A glycine in a short loop, just after a proline, was the most distinctive residue of this site on a polyketide cyclase from a Porticoccaceae bacterium. Having no side chain, it left the backbone open to approach. A second loop and a helix completed the site, and the binder was an antibody Fv.

Target sequence: MAWDIFKKPDRVDWVPGVKHCIFDGEIRTLDFPGVGKIREKILCLDHDRKIIEYSCIETPGNLENHHAKIEIRGNPNNDSCTLVWTVIVSPKELEPFIEQSMLGCLGAINELLTAK

Starting design: VH: DVQLQESGPSLVKPSQTLSLTCSVTGDSLTSIGWSWIRKFPGNRLEYMGYVNGDGDAYYNPSLKSRISITRDTSKNQYYLDLNSVTTEDTATYYCANFFGTYWGQGTLVTVSA VL: DIVLTQSPATLSVTPGNSVSLSCRASQSIIRALHWYQQKSHESPRLLIKYDRYRESGIPSRFRGRGRGTRFRLSINSVETEDFGMYFCQQTLSDPPTFGGGTKLEIK

The predicted pose of the binder on its target:
């Protein structure tokens, strides 16, 4: 199930190049390829609606604002689901870097969902 | 506009250290990682390593004992040092951002006695 | 290290015809395969990222397709500006590695 990937904030096998994550119940700390150590606060973890929202609160770069949401929208009558991943970031010059990272993650997510 | 430019010597003697500078404009060294890549005669490309936005570096294991990548964020420059060079280190050296979207123009370094 | 094998080493084509370039990985790289173009005396230029996503400014005649260990770059209706070297690169496993290149030349 797609939600199984995201329901535990410290699971990072869907993020290429990230080997481990430390999660204290509120903030996850991880080493991100190309960036270094970052800390993300989990703003929402709703298992019923299959929503996780998070924000980067510490990073080496010049990040002003960051808010991300992952939502799994399923059809209860079939096996299809939609992954909706939205990220708001500023300054806008960081958007291409975020997009590149997301594209890498989508490949890994797809492999996890199709493995067996 | 992000621009990268390599600078340094074009000729280095065997057993010496090859030292190059990449000057970056239009972006900060802390926003994303920055790489060194070289192209040998015969068109073979080798990824040498990168320095992260936080300053930690990664090196290709084939070069690990000889390579150092460092930076000076106040000058927005990052550096390649390759120790104990031989003629097999003759190549065009490129700096590039981590994702390969911006590259310097490249600098040919010849290792010769 | 993940070895990328590109074929053919040289591909001769008349402008207007279409070509396909191959890149094979020694183990699965999922979709972490990128395509670069390098013309004489120029720096590498990123064409396609993560198998199929064109970099900004790259013409739609360039298309990537593949997964796992087998990847292809297609160029529909080759133009004279397309001649040069083409390299694939994987970034799934450290160190990132490049293929040996395919030279695209005028027939």

Every structure and every effect on binding described here came from computation, not from experiment. Residues are numbered sequentially along each chain, not by an antibody convention. Binder residues are marked heavy or light.

At the start, the glycine, target G34, touched all three heavy-chain CDR loops. The heavy chain also reached target G61 in the second loop and target F97 on the helix. The light chain lay along that helix, from target Q100 to T114.

## Design 1: heavy G53L

Heavy G53L, in CDR-H2, improved predicted target engagement over the starting design. The glycine had made backbone hydrogen bonds with target G34 and V35. Leucine kept only the bond to V35, but packed against target V35 and P60, while heavy T30 gained packing on target G61 and N62 and a backbone bond with N62. The branched hydrocarbon probably filled a nonpolar space between the two target loops. The mutation was carried forward.

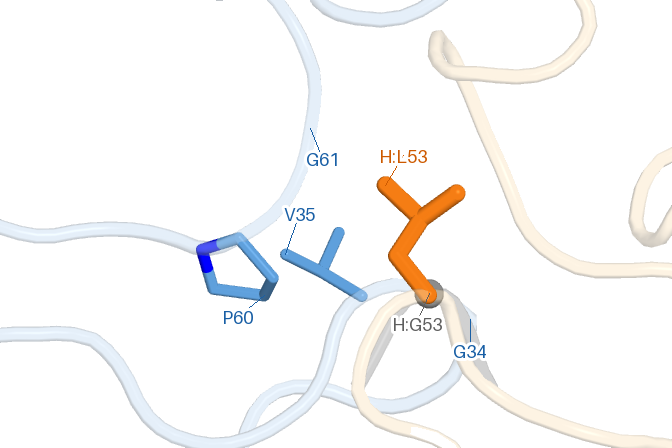
Heavy G53L near target G34, V35, P60 and G61, with the old residue in gray, the new side chain in orange and the target in blue. Dashes in these pictures mark polar contacts in a single prediction; the description keeps to bonds found in a majority of the models.

## Design 2: heavy S31F, heavy I32L, light Y50P

After heavy S31F and I32L in CDR-H1 and light Y50P in CDR-L2, predicted affinity stood far below that of the best design so far. Heavy F31 extended the serine's contact with target F97 to L94 and I98, and heavy L32 still met target G34 and F97. Light Y50 had covered target Q100, L103 and G104, whereas proline only grazed L103. Heavy T30 also lost its packing on target G61. Reduced helix coverage may have mattered, but no mutation could be blamed individually.

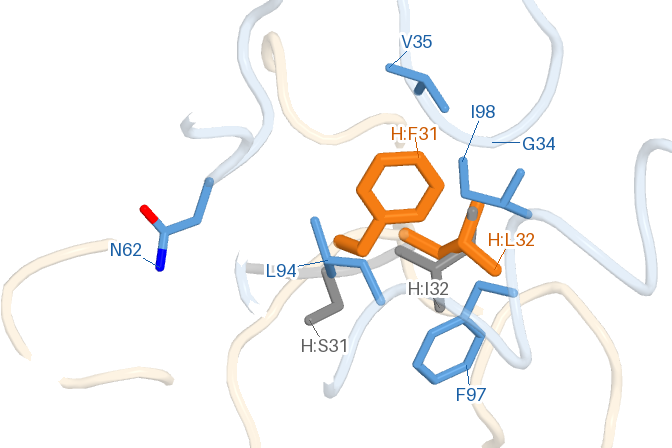
Heavy S31F and I32L with target G34, V35, N62, L94, F97 and I98.

## Design 3: heavy S28Y, D54S, F99N

Heavy S28Y, D54S and F99N, one in each heavy CDR, put the design in a much weaker class of predicted affinity. No reliable pose emerged, so the new contacts were unknown. Heavy S28 had lacked a steady contact, heavy D54 had touched target V35, K37 and P60, and heavy F99 had rested on target F97 and Q100. A small polar asparagine might have been a poor substitute for a ring against F97.

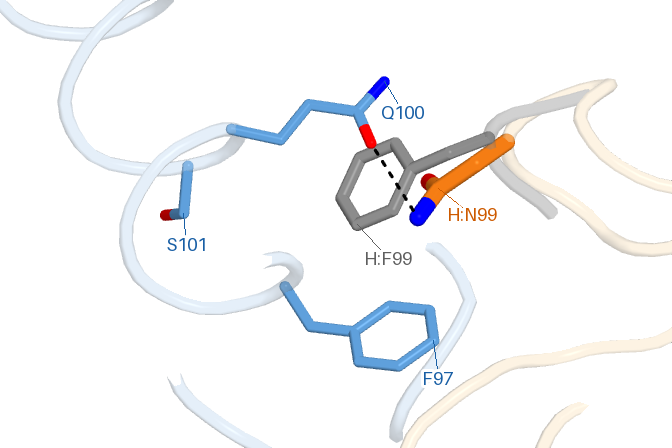
Heavy F99N beside target F97, Q100 and S101.

## Design 4: heavy Y50M, light R31Y, light Y50H

Heavy Y50M in CDR-H2, light R31Y in CDR-L1 and light Y50H in CDR-L2 sharply reduced predicted engagement. Beforehand, heavy Y50 had only brushed target P33 and G34, and light R31 target N110, while light Y50 had lain across the helix. The variant could not be placed with confidence, leaving the cause of the loss unresolved.

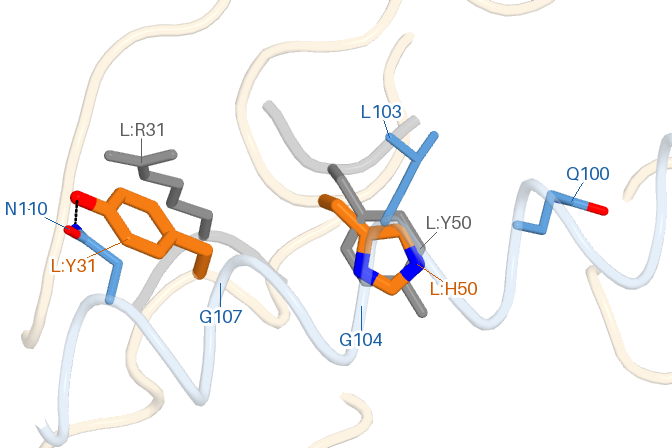
Light Y50H and R31Y near target Q100, L103, G104, G107 and N110.

## Design 5: heavy T30N, light R31N, light Y53H

With heavy T30N in CDR-H1, light R31N in CDR-L1 and light Y53H in CDR-L2, predicted affinity rose above that of the best design so far. Heavy N30 kept the threonine's backbone bond and packing with target N62, though not its packing on G61. Light N31 traded arginine's faint contact with target N110 for a hydrogen bond to the backbone of target L103. Light H53 leaned on L103 as the tyrosine had.

Heavy N52 also gained a bond to the backbone of target V35. The added hydrogen bonds offered a plausible explanation, although the credit belonged to the mutations as a group. All three were carried forward.

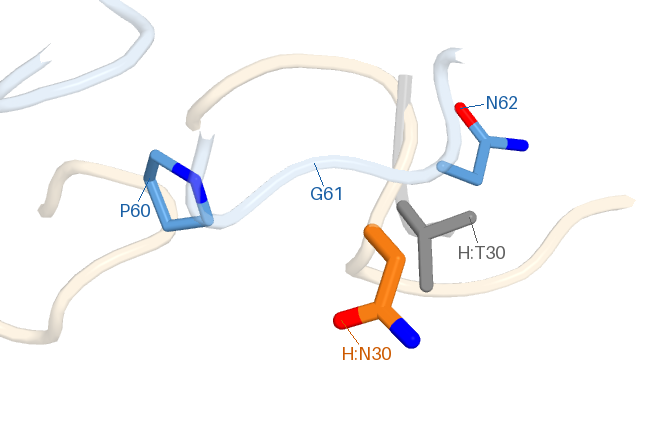
Heavy T30N beside target P60, G61 and N62.

## Design 6: light Y50I

Light Y50I, in CDR-L2, left the predicted affinity class unaltered. Isoleucine retained the tyrosine's contacts with target Q100 and L103 but not G104, and heavy N30 picked up target G61. An aromatic ring was apparently unnecessary here if a sizeable nonpolar side chain took its place. Without a gain, the tyrosine stayed.

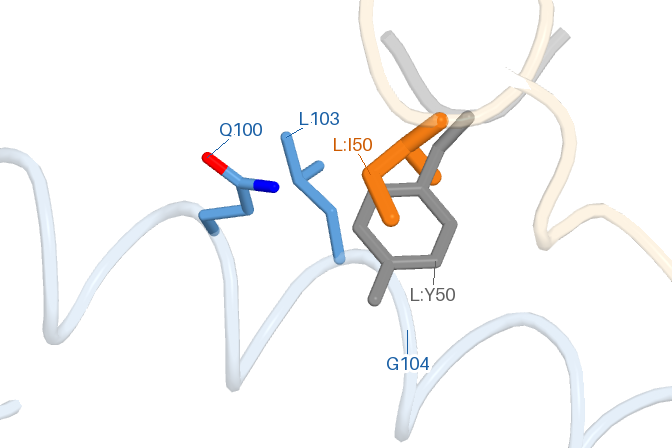
Light Y50I against target Q100, L103 and G104.

## Design 7: light E55N

Predicted engagement with light E55N, in CDR-L2, was comparable to that of the best design so far. Neither glutamate nor asparagine held a steady contact with the target, which probably explained why removing the charge mattered so little. Elsewhere, heavy D54 came near the like-charged target D31. The mutation was not kept.

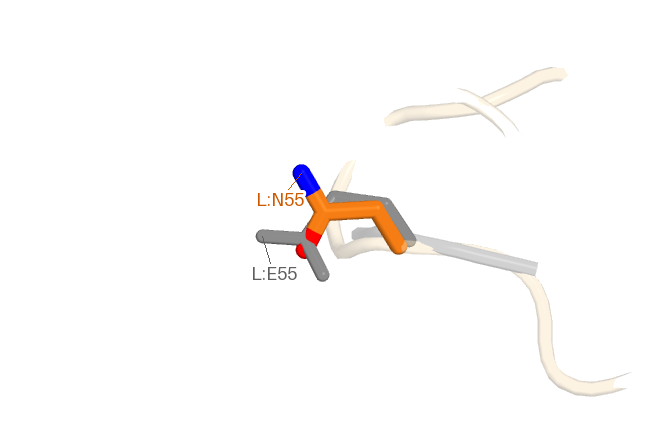
Light E55N, with no target residue close enough to be drawn.

## Design 8: heavy S31R, D54N, F99V

Heavy S31R, D54N and F99V, spread over the three heavy CDRs, left predicted affinity far below that of the best design so far. Heavy S31 had by then been hydrogen-bonded to target N62. Arginine lay against target L94 and F97 instead, and heavy N30 lost its backbone bond with N62. Heavy N54 kept the aspartate's contacts with target V35, G36 and P60 but lost the bond to the K37 backbone. Heavy V99 reached target Q100 but no longer F97. Any of these losses could have contributed.

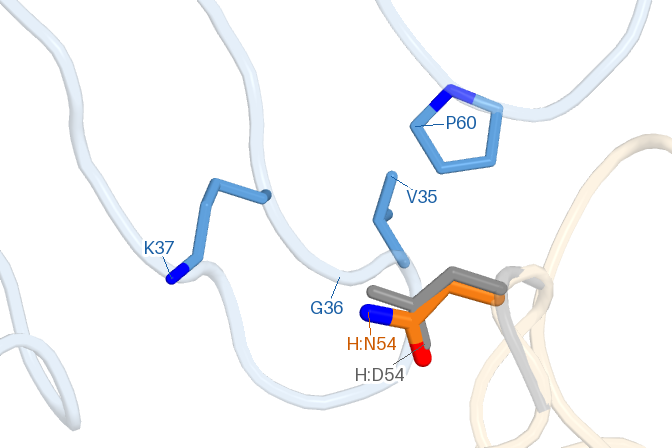
Heavy D54N with target V35, G36, K37 and P60.

## Design 9: heavy F98L

Heavy F98L, in CDR-H3, moved the design into a weaker class of predicted affinity. Phenylalanine had packed against target P33 and G34, which leucine hardly reached, and heavy N52 lost its bond to the target V35 backbone. A flat ring suits the shallow surface of a proline and a glycine, so shape and reach seemed to matter as well as hydrophobicity.

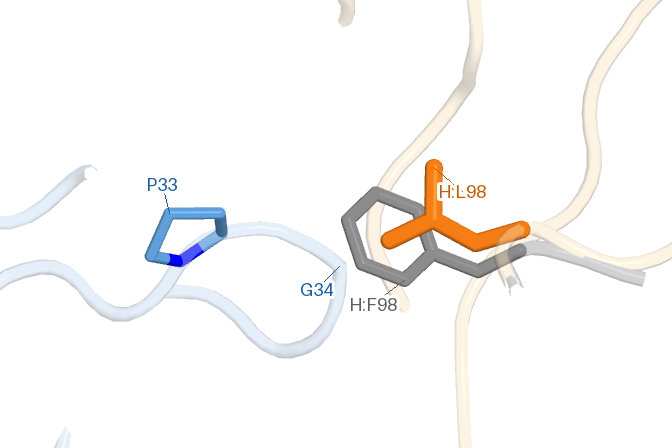
Heavy F98L next to target P33 and G34.

## Design 10: heavy S31N, heavy I32D, light Y50G

Heavy S31N and I32D in CDR-H1, with light Y50G in CDR-L2, greatly reduced predicted engagement. The modelled pose was too uncertain to give new contacts. The mutations replaced the serine bonded to target N62, put a charge where isoleucine had met target G34 and F97, and removed the side chain covering target Q100, L103 and G104. Burying a carboxylate and stripping away packing were both plausible costs.

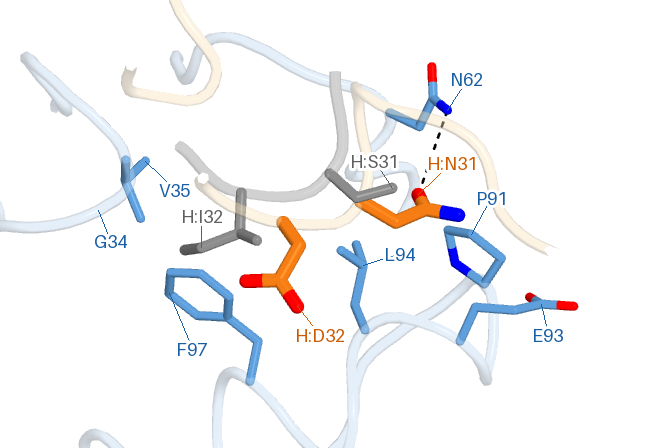
Heavy S31N and I32D with target G34, V35, N62, P91, E93, L94 and F97.

## Design 11: heavy D54W, light I30R, light N31F

After heavy D54W in CDR-H2 and light I30R and N31F in CDR-L1, predicted affinity fell far below that of the best design so far. There was no dependable pose. Heavy D54 and light N31 had bonded to the backbone at target K37 and L103, respectively, and large aromatic replacements were unlikely to reproduce those bonds. Light I30 had packed on target G107 and E111, and the arginine's part in the result remained unknown.

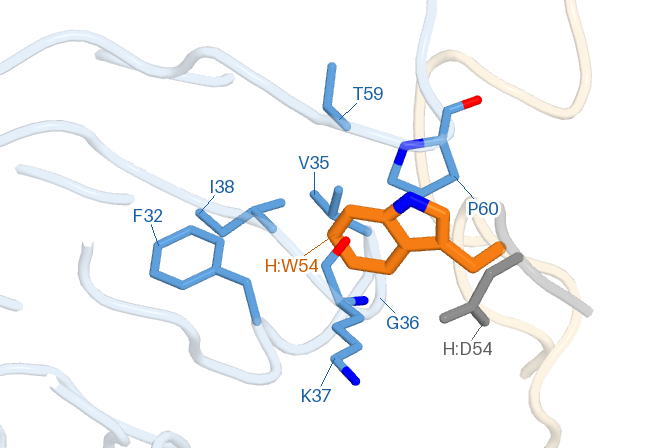
Heavy D54W, laid onto the earlier design's pose, near target F32, V35, G36, K37, I38, T59 and P60.

## Design 12: heavy D54E, light I30V, light N31K

The predicted affinity class dropped steeply with heavy D54E in CDR-H2 and light I30V and N31K in CDR-L1. Heavy E54 still bonded to the target K37 backbone, but lost the backbone bond with V35 and sat near the negatively charged target D31. Heavy N52 lost its bonds to target G34 and V35 and its packing on G36. Light V30 preserved the contacts with target G107 and E111, whereas light K31 gave up the bond to L103 and found no steady partner. Even with its charge conserved, the longer heavy side chain may have disturbed its neighbours, though this was not isolated.

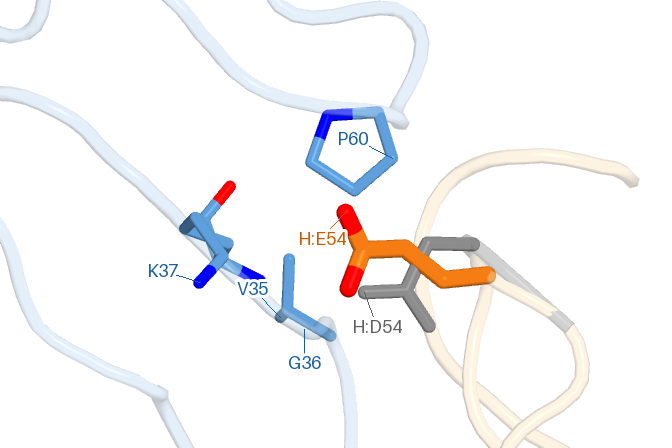
Heavy D54E beside target V35, G36, K37 and P60.

## Design 13: heavy N52L

Heavy N52L, in CDR-H2, reduced predicted engagement relative to the best design so far. Leucine still packed on target G34, V35 and G36, but could not make the asparagine's hydrogen bonds to the G34 and V35 backbone. Light K49 gained a salt bridge with target E99, while heavy D54 approached target D31. Since the two side chains are similar in size, the result pointed to the value of the amide.

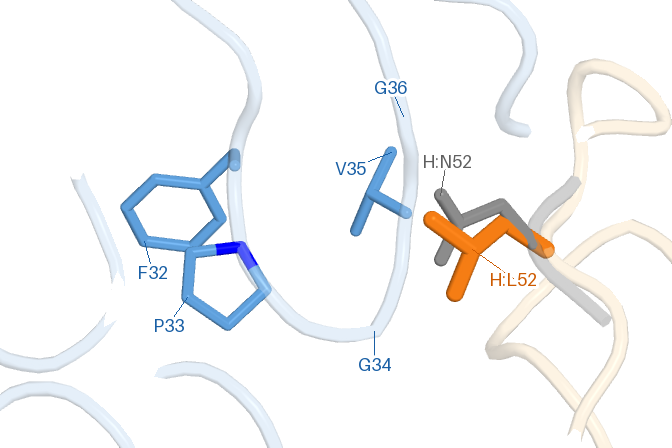
Heavy N52L along target F32, P33, G34, V35 and G36.

## Design 14: heavy F98V, heavy F99I, light N31G

With heavy F98V and F99I in CDR-H3 and light N31G in CDR-L1, predicted affinity stood far below that of the best design so far. No trustworthy pose was obtained. The mutations removed the rings on target P33 and G34 and on target F97 and Q100, along with the amide bonded to target L103. The result agreed with heavy F98L, but could not separate the three effects.

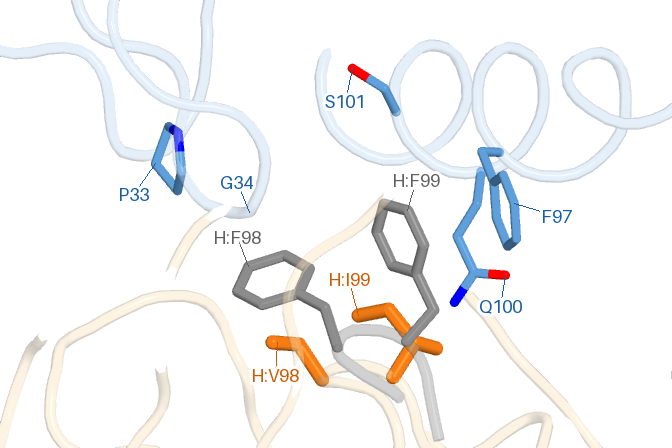
Heavy F98V and F99I, laid onto the earlier design's pose, with target P33, G34, F97, Q100 and S101.

## Design 15: heavy Y50V, heavy D54E, light N31Y

Heavy Y50V and D54E in CDR-H2, with light N31Y in CDR-L1, severely compromised predicted affinity. Again the pose was uncertain. Heavy Y50 had only skimmed target P33 and G34, while heavy D54 and light N31 had both bonded to target backbone. As in design 12, those two short polar residues were replaced together, so their separate importance remained open.

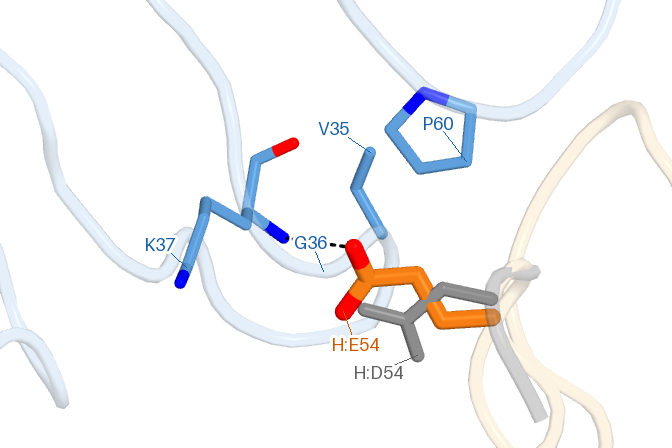
Heavy D54E near target V35, G36, K37 and P60.

## Design 16: light I30W

Light I30W, in CDR-L1, had little effect on predicted engagement. Isoleucine had touched target G107 and E111, and tryptophan touched A108 and E111. This edge of the site seemed to have room for a larger side chain without rewarding it, and the isoleucine was retained.

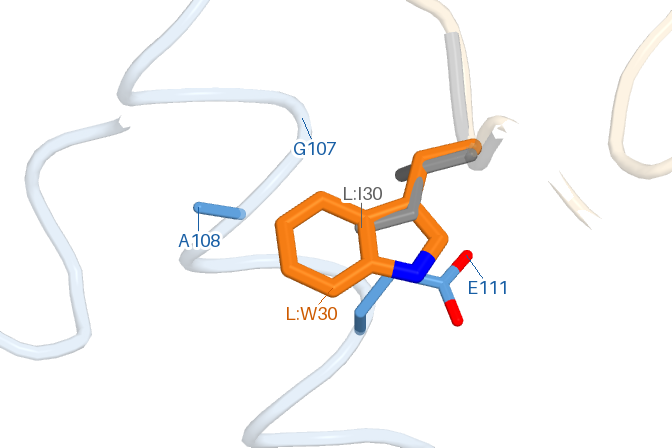
Light I30W beside target G107, A108 and E111.

## Design 17: heavy N52D

After heavy N52D, in CDR-H2, predicted affinity was lower than that of the best design so far. Aspartate still touched target G34 and V35, but lost the hydrogen bonds to their backbone and the packing on G36. Heavy N30 gained contact with target G61. Asparagine can donate hydrogen bonds to backbone carbonyls, which neither charged aspartate nor leucine can do with its side chain. A missing donor therefore fitted both mutations at this position.

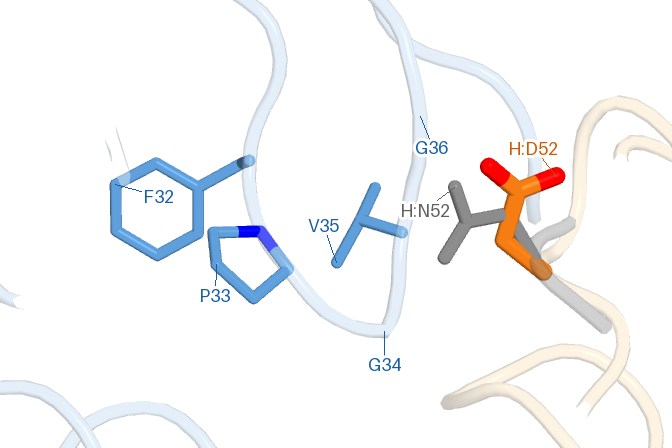
Heavy N52D along target F32, P33, G34, V35 and G36.

## What the predictions favored

The best design overall was design 5, carrying heavy T30N and G53L and light R31N and Y53H. Its modelled interface was confident, and its predicted affinity was far above that of the start.

Final design: VH: DVQLQESGPSLVKPSQTLSLTCSVTGDSLNSIGWSWIRKFPGNRLEYMGYVNLDGDAYYNPSLKSRISITRDTSKNQYYLDLNSVTTEDTATYYCANFFGTYWGQGTLVTVSA VL: DIVLTQSPATLSVTPGNSVSLSCRASQSIINALHWYQQKSHESPRLLIKYDRHRESGIPSRFRGRGRGTRFRLSINSVETEDFGMYFCQQTLSDPPTFGGGTKLEIK

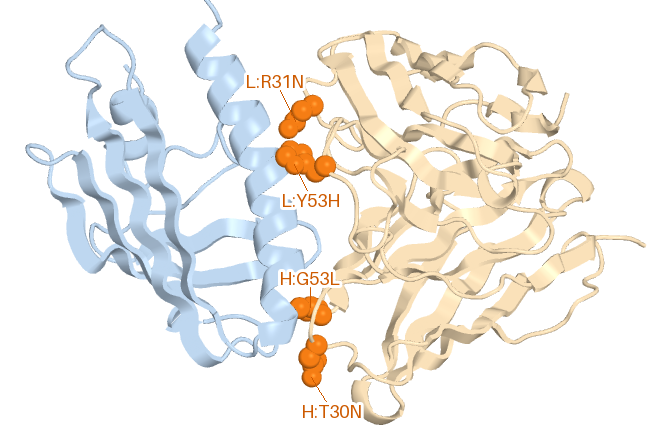
The whole final complex, with the target in pale blue, the binder in pale orange and the side chains that differ from the start as orange spheres.

The clearest preferences surrounded target G34. The predictions favored an amide at heavy 52 to bond with the G34 and V35 backbone, leucine at heavy 53 to pack between target V35 and P60, and an aromatic ring at heavy 98 over target P33 and G34. Each was supported by a single mutation.

Evidence from combined mutations was less direct. It favored keeping heavy N30 and S31 at target N62, heavy D54 at the target K37 backbone, nonpolar heavy I32 and F99 against target F97, and light N31 at the target L103 backbone. Along the helix, light 50 accepted tyrosine or isoleucine, and light 30 isoleucine or tryptophan. Light K49 and H53 also packed on target L103, and light R67 paired with target E111, though none was tested alone.

The predictions argued against removing the hydrogen-bond donor at heavy 52, shrinking the CDR-H3 rings, or changing several established contacts at once. They favored short polar side chains where the target exposed its backbone, and closely fitted nonpolar ones beside them.